Student: The target is a glycosyltransferase family 2 protein from Klebsiella: MCKVSVIVPVYNVEKYLPECIDSLLKQTFEDVEFIFVNDGSTDLSSNILEKYKELDQRIIIINKTNGGVVTTRPIGLKSATGQYIMFLDSDDTLPPNAIETMYSLANSNNCERLC

The starting antibody Fv, numbered sequentially along each chain, is: VH: QVQLQQSGAELVKPGASVKLSCKASGYTDDYSIDYWVKQRPGQGLEWIGEIFAGIDRINFNEKFKSKATLTVDKSSSTAYMQLSSLTSEDSAVYYCTRRQYVDYWGQGTLVTVSA VL: DIQMTQSPASLSVSVGETVTITCRASENIHNNLAWYQQKQGKSPQLLVYAANKLEDGVPSRFSGSGSGTQYSLKINSLQSEDFGSYYCQHGSRLRRTFGGGTKLEIK

Co-folded model of the target and the binder:
């Protein structure tokens, strides 16, 4: 059981996905799982996810048939084991201390969700 | 293909330090993990720690955190491990590895610590 | 930290037999498990990665299986060159752990 689960929906984002993943792997907060829900991508997104999983085992890949973001987030939530949940779009990045800062704030204020 | 060439055997005195090298030849990039493994005679494999040069991340087995220092010289494609304050418990074969899609192993470096 | 339990610690078997070696993790490792073979005096060599994917050049008599917390390496119809030590390895929480190893000896 980890402290934070980061859920990242993935659909045809091969151009942006490497930067997103790099920013997550650079986080100062270590007790985290990264759940990538691949919504039936047809580009190189799946291959990129598999490459990074071999480099960092905190990455969890869930493959599903295409159904849009509405079907994707519940699947990520069902898989999550973290005390707190965070969502990140696959075309966004986080500063290196983002998860650590958000965890400290949430834990001090007894929040259940990070944004 | 990548080949890893490790430095030669070391005979050292207790309390000294030693710096082991692991030079990669062939195609390499910094989106790989260089890690080190200890094996005492007749014993199993112990992971010491790793460096992910592409994102400047270093992680250690807690047992080795104060014993080992890991660096990479990207220009020469050479990974280094320095072992400090050597004792007889540090006498072992030390392997370097590089992990990408597959992993590559060096031939091992024997370190013998004797008075 | 994730605990790894590899069993058995040793086996004495004959050529032609089928062997199964197991690794159990204290928590789900999501198929992040590799199997290595180490022949005496040699570096370890990767046999299986991602729990069930065979490394190029590895004979098809080797296979990996499992999911979640339970993983196995199977060697069908053991050959004389298969004797040696076998290790599972996984990473979790930015740490990697080898199993304790299995020494496969000629009976």
């Amino acid at each position: 059981m980890c402290k934070v689960s980061v859920i990242v929906p993935v659909y045809n984002v091969e151009k942006y996905l490497p930067e997103c993943i790099d920013s997550l792997l650079k986080q100062t907060f270590e007790d985290v799982e990264f759940i990538f829900v691949n919504d039936g991508s047809t580009d190189l997104s799946s291959n990129i996810l598999e490459k990074y999983k071999e480099l960092d085992q905190r990455i969890i890949i869930i493959n599903k048939t295409n159904g849009g973001v509405v079907t994707t987030r519940p699947i990520g939530l069902k898989s999550a084991t973290g005390q707190y949940i965070m969502f990140l779009d696959s075309d966004d990045t986080l500063p290196p201390n983002a998860i650590e800062t958000m965890y400290s704030l949430a834990n001090s204020n007894n929040c259940e969700r990070l944004c | 293909q990548v080949q890893l060439q490790q430095s030669g055997a070391e005979l050292v005195k207790p309390g000294a330090s030693v710096k082991l090298s692991c030079k990669a030849s062939g195609y390499t990039d910094d989106y790989s993990i260089d890690y080190w493994v200890k094996q005492r005679p007749g014993q199993g494999l112990e992971w010491i720690g790793e460096i992910f040069a592409g994102i400047d991340r270093i992680n250690f087995n807690e047992k080795f955190k104060s014993k080992a220092t890991l660096t990479v010289d990207k220009s020469s494609s050479t990974a280094y491990m320095q072992l400090s304050s050597l004792t007889s418990e540090d006498s072992a074969v030390y392997y370097c590895t590089r992990r990408q899609y597959v992993d590559y192993w060096g031939q091992g470096t024997l370190v013998t610590v004797s008075a | 930290d994730i605990q790894m339990t590899q069993s058995p610690a040793s086996l004495s078997v004959s050529v032609g037999e089928t062997v199964t070696i197991t690794c159990r993790a204290s928590e789900n490792i999501h198929n992040n498990l590799a199997w290595y073979q180490q022949k005496q005096g040699k570096s370890p060599q990767l046999l299986v990665y991602a729990a069930n994917k065979l490394e190029d050049g590895v004979p098809s008599r080797f296979s990996g299986s499992g999911s979640g917390t339970q993983y196995s390496l199977k060697i069908n119809s053991l050959q004389s060159e298969d004797f040696g030590s076998y290790y599972c390895q996984h990473g979790s929480r930015l740490r990697r752990t080898f199993g304790g190893g299995t020494k496969l000896e000629i009976k």

Tutor: All structures and binding effects here are computed predictions that experiments would still have to confirm.

Student: What happens with VH D34M and VL S92A?

Tutor: VH Asp34 has no stable target contact, and VL Ser92 only grazes target Gln57. Predicted affinity decreases sharply, so the starting design remains the reference. The mutant has no reliable binding pose, which such sparse contacts don't explain.

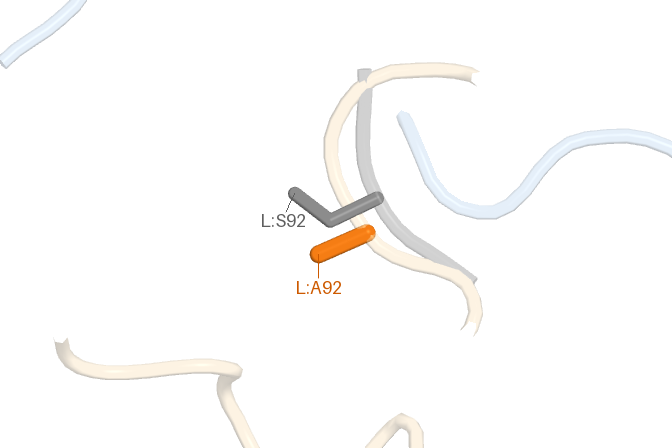
VL S92A, with no target residue near enough to draw; close-ups show old side chains in gray, new ones in orange and target residues in blue. In every panel, a dashed line is a polar contact in that particular model; the text goes by what most predictions agree on, which may be fewer bonds.

Student: How about VH R57P with VL L94F?

Tutor: VH Arg57, in CDR-H2, hydrogen-bonds to the backbone of target Leu25 and forms a salt bridge with target Asp56, despite the like charge of target Arg58 nearby. VL Leu94 rests against target Glu30 and Arg58. The predicted loss is large, with no convincing pose. Proline cannot reproduce arginine's polar bonds, and phenylalanine may be too bulky, so either could be responsible.

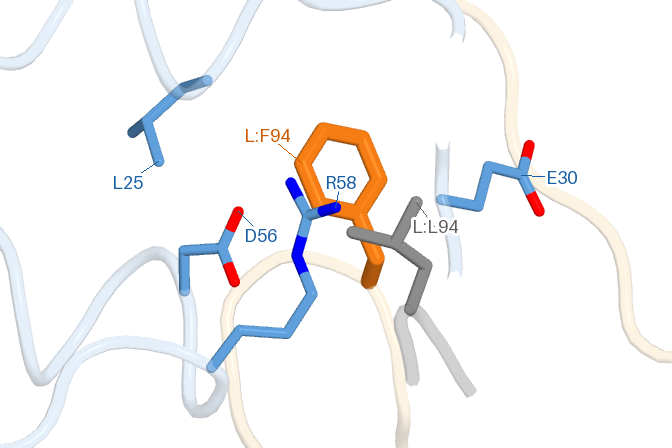
VL L94F overlaid on the reference pose, with target Leu25, Glu30, Asp56 and Arg58.

Student: And VH G54R with VH Q100G?

Tutor: VH Gly54 has no lasting contact, while VH Gln100 brushes target Glu54 and Leu55. Predicted affinity increases, and this mutant becomes the reference. VH Arg54 lies against target Asp22, forms a salt bridge with it and hydrogen-bonds to target Tyr52. VH Gly100 stays marginal. VH Tyr31 gives up target Asp22 and takes over target Lys51 from VH Tyr101. Pairing a positive side chain with that helical aspartate probably helps, though the two edits aren't separated.

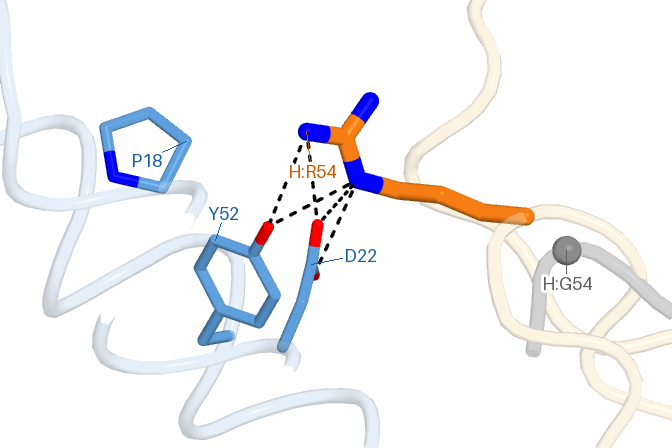
VH G54R with target Pro18, Asp22 and Tyr52.

Student: What do VH I33M and VH I55L do?

Tutor: VH Ile33 packs against target Leu55, and VH Ile55 against target Asp22, Leu25 and Lys26. The mutant is a poorer predicted binder. Both replacements keep those partners, and VL even gains hydrogen bonds to target Lys53 and the backbone of target Glu54 and Gln57. However, VH Arg54 loses its packing against target Asp22. Perhaps isoleucine's branched shape fits these helices better at one or both positions.

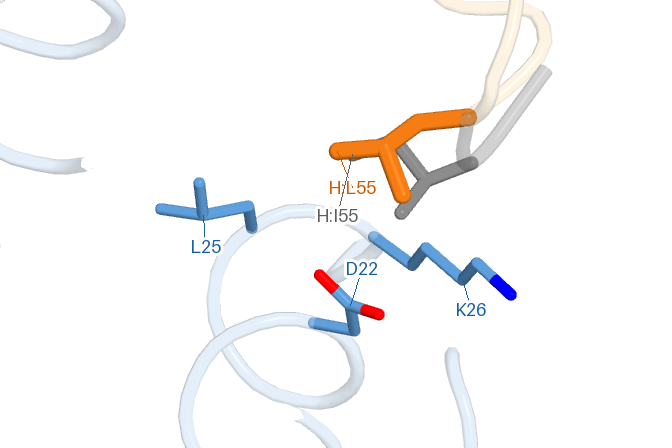
VH I55L with target Asp22, Leu25 and Lys26.

Student: What about VH R57E and VL R93S?

Tutor: VH Arg57 holds target Leu25 and Asp56, and VL Arg93 forms a salt bridge with target Asp31. The mutant is predicted to bind far more weakly and has no dependable pose. Glutamate might seem suited to target Arg58, but it would also face the negative target Asp56. Removing two salt bridges at once is the likely problem.

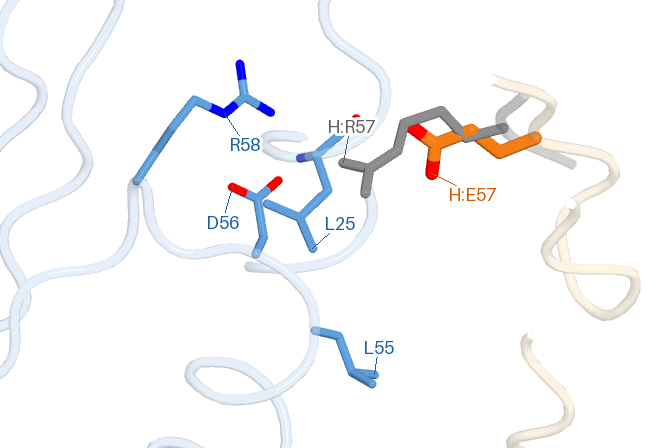
VH R57E overlaid on the reference pose, with target Leu25, Leu55, Asp56 and Arg58.

Student: Suppose we combine VH I33F, R57G and N59S with VL L94S?

Tutor: VH Ile33 covers target Leu55, VH Arg57 bonds to target Leu25 and Asp56, and VH Asn59 skims target Glu30. VL Leu94 leans on target Glu30 and Arg58. The combination is predicted to be very damaging, and no credible pose emerges. Glycine and serine strip away contacting side chains while phenylalanine may crowd the interface, so no single cause stands out.

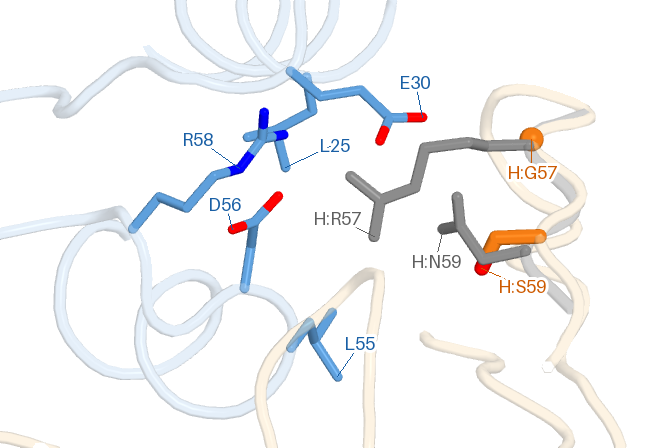
VH R57G and N59S overlaid on the reference pose, with target Leu25, Glu30, Leu55, Asp56 and Arg58.

Student: How do VH S32Y and VH F52L fare?

Tutor: VH Ser32 lightly touches target Leu55, and VH Phe52 packs against target Tyr52 and Leu55. This is a better predicted binder and becomes the reference. VH Tyr32 still only grazes target Leu55, while VH Leu52 keeps that leucine but loses target Tyr52. The added contact comes from VH Tyr31, which now also reaches target Leu55. The pair may let the loops settle more snugly around this hydrophobic residue.

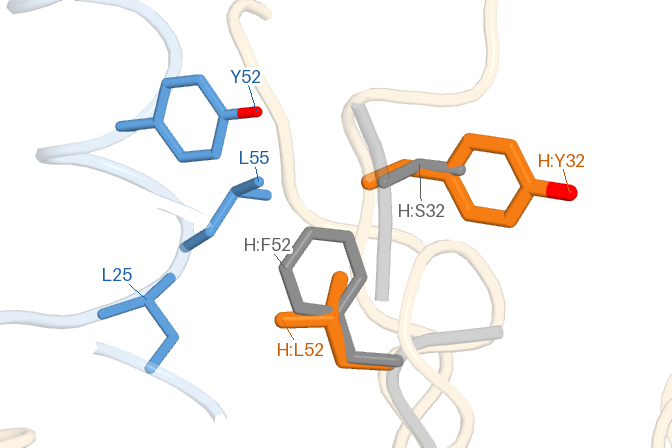
VH F52L and S32Y with target Leu25, Tyr52 and Leu55.

Student: And VH I33V with VH R99K?

Tutor: VH Ile33 sits against target Leu55, and VH Arg99, in CDR-H3, forms a salt bridge with target Glu54. The edits are predicted to be tolerated, with essentially no change, so the reference stays. Valine keeps the packing and lysine keeps the salt bridge. A branched hydrophobic group and a positive charge, respectively, seem to be enough here.

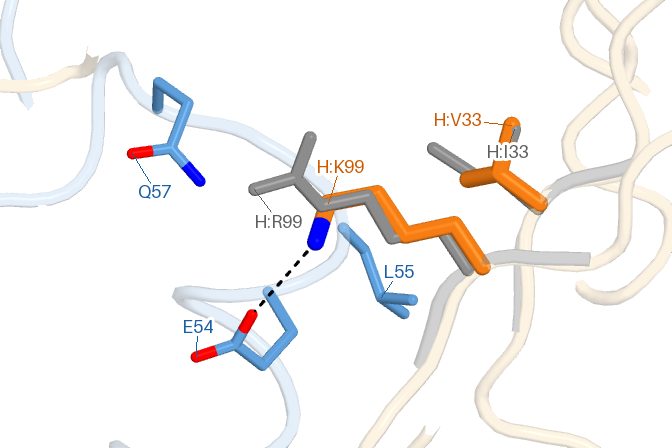
VH R99K and I33V with target Glu54, Leu55 and Gln57.

Student: What if VH takes Y32S, L52F, R54G and Y101R?

Tutor: VH Tyr32 grazes target Leu55, VH Leu52 packs against it, VH Arg54 engages target Asp22 and Tyr52, and VH Tyr101 has no stable contact. Predicted affinity decreases steeply. VH Ser32 and Phe52 keep similar contacts, but VH Gly54 and Arg101 make none that persist, and VH Tyr31 loses target Lys51 and Leu55. Three edits restore starting residues, so the loss probably reflects undoing earlier gains, although VH Arg101 could contribute.

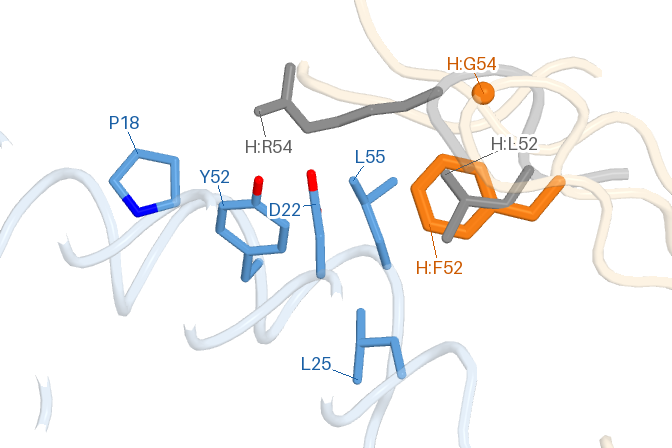
VH L52F and R54G with target Pro18, Asp22, Leu25, Tyr52 and Leu55.

Student: What comes of VH Y32E with VH G100K?

Tutor: Both old residues make only glancing contact, VH Tyr32 with target Leu55 and VH Gly100 with target Glu54. The result is a large predicted loss. VH Glu32 still brushes target Leu55, and VH Lys100 forms no salt bridge or other lasting contact. These small differences don't explain the size of the drop, though new charges might disturb the loops.

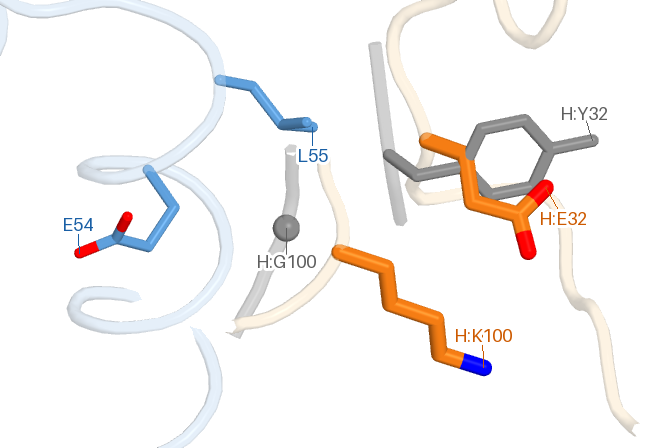
VH Y32E and G100K with target Glu54 and Leu55.

Student: How about VH R54I and VL G91S?

Tutor: VH Arg54 has its salt bridge to target Asp22 and hydrogen bond to target Tyr52, while VL Gly91 just reaches target Gln57. The mutant is predicted to bind more weakly. VH Ile54 packs against target Tyr52 but makes neither polar bond, and VL Ser91 remains peripheral. That suggests hydrophobic contact alone cannot replace this arginine.

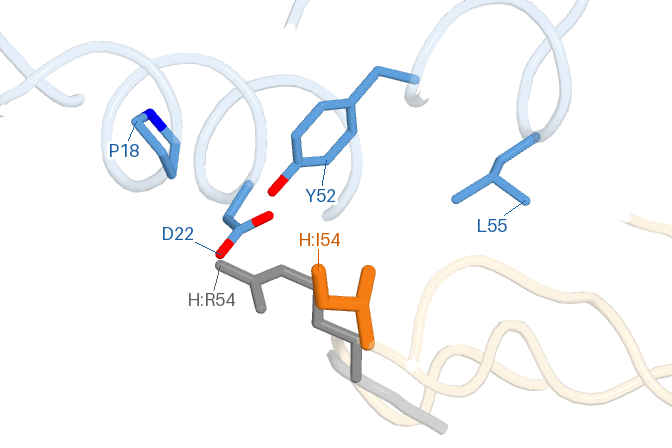
VH R54I with target Pro18, Asp22, Tyr52 and Leu55.

Student: And VL N52S with VL S92A?

Tutor: VL Asn52 has no stable target contact, and VL Ser92 skims target Gln57. Predicted affinity is about unchanged, and the reference is kept. Neither new residue holds the target. Since VL S92A is tolerated here, VH D34M becomes the likelier cause of the first mutant's loss, although the backgrounds differ.

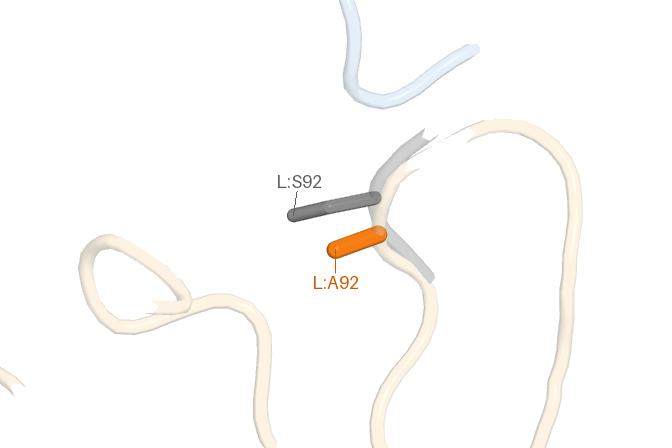
VL S92A, with no target residue close enough to show.

Student: What is the effect of VH I55M with VH R57G?

Tutor: VH Ile55 lies across target Asp22, Leu25 and Lys26, and VH Arg57 bonds to target Leu25 and Asp56. This is a much poorer predicted binder, without a trustworthy pose. Proline, glutamate and glycine at VH position 57 all accompany a lost pose, which suggests the arginine is an anchor, though it is never changed alone.

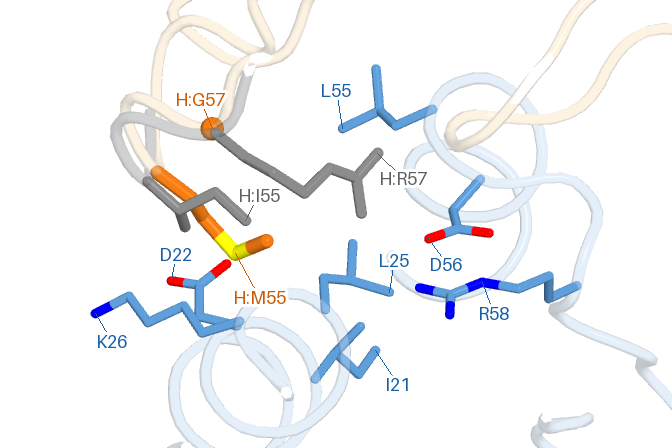
VH I55M and R57G overlaid on the reference pose, with target Ile21, Asp22, Leu25, Lys26, Leu55, Asp56 and Arg58.

Student: What about VH D29L and R54K with VL R93M and R95L?

Tutor: VH Asp29 grazes target Lys51, and VH Arg54 engages target Asp22 and Tyr52. VL Arg93 pairs with target Asp31, and VL Arg95 brushes target Glu30. The mutant is predicted to bind much more weakly, in a different pose. VH Leu29 now meets target Pro18, Glu19 and Asp22, and VH Lys54 lies against target Lys26. VL Met93 packs against target Gln57, while VL Leu95 has no stable partner. The new packing apparently cannot make up for the lost salt bridges, which may help orient the antibody.

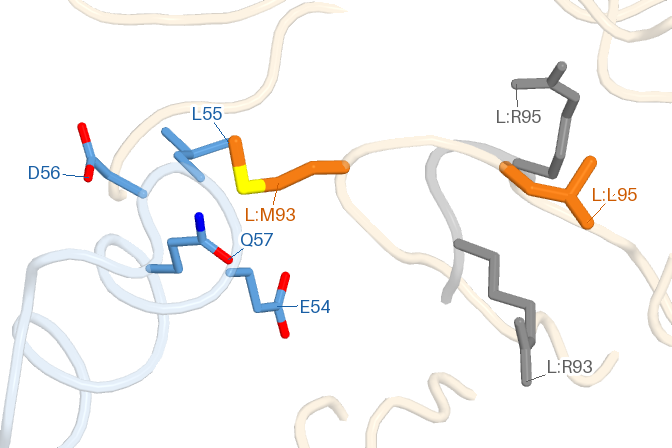
VL R93M and R95L, with the reference overlaid on the mutant's pose, beside target Glu54, Leu55, Asp56 and Gln57.

Student: And VH R99K, Y101S and D103E with VL G91Y?

Tutor: VH Arg99 pairs with target Glu54, VH Tyr101 and Asp103 have no lasting contacts, and VL Gly91 grazes target Gln57. The set is predicted to be advantageous and becomes the reference. VH Lys99 keeps the salt bridge and adds a hydrogen bond to the backbone of target Glu54, which VH Ser101 brushes. VH Glu103 stays out of contact, and VH Leu52 loses its packing against target Leu55. VL Tyr91 now packs against target Gln57, plausibly filling space that glycine leaves empty, but no edit can be credited alone.

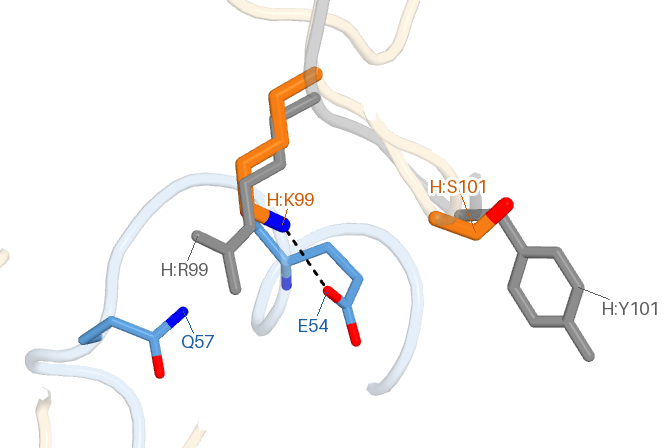
VH R99K and Y101S with target Glu54 and Gln57.

Student: Which design is best overall?

Tutor: This last mutant, which is predicted to bind far more tightly than the start, with a confidently modelled interface. It carries VH S32Y, F52L, G54R, R99K, Q100G, Y101S and D103E, plus VL G91Y: VH: QVQLQQSGAELVKPGASVKLSCKASGYTDDYYIDYWVKQRPGQGLEWIGEILARIDRINFNEKFKSKATLTVDKSSSTAYMQLSSLTSEDSAVYYCTRKGSVEYWGQGTLVTVSA VL: DIQMTQSPASLSVSVGETVTITCRASENIHNNLAWYQQKQGKSPQLLVYAANKLEDGVPSRFSGSGSGTQYSLKINSLQSEDFGSYYCQHYSRLRRTFGGGTKLEIK

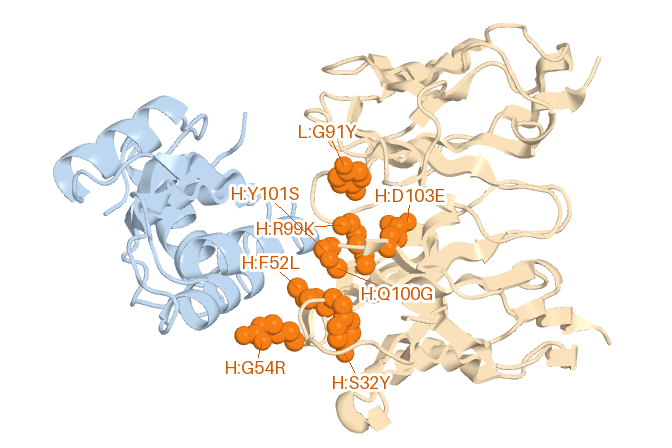
The final complex, with the target pale blue, the binder pale orange and side chains that differ from the start as orange spheres.

Student: So what does this target want from a binder?

Tutor: The predictions favor positive side chains facing its acidic residues: VH Arg54 at target Asp22, VH Arg57 at target Asp56, and lysine or arginine at VH position 99 for target Glu54. VL Arg95 also pairs with target Glu30, and VH Asp29 supplies the opposite charge for target Lys51.

Around these, they favor close packing: VH Tyr31 and isoleucine or valine at VH position 33 over target Leu55, VH Ile55 against target Leu25 and Lys26, VL Tyr91 at target Gln57, and VL Leu94 at target Glu30 and Arg58.

They disfavor replacing VH Arg54 or Arg57, trading salt bridges for hydrophobic contact, and adding charges that find no partner. Even positions with little contact, such as VH 32, 34 and 100, call for care, although every mutant here combines edits and these lessons remain inferences.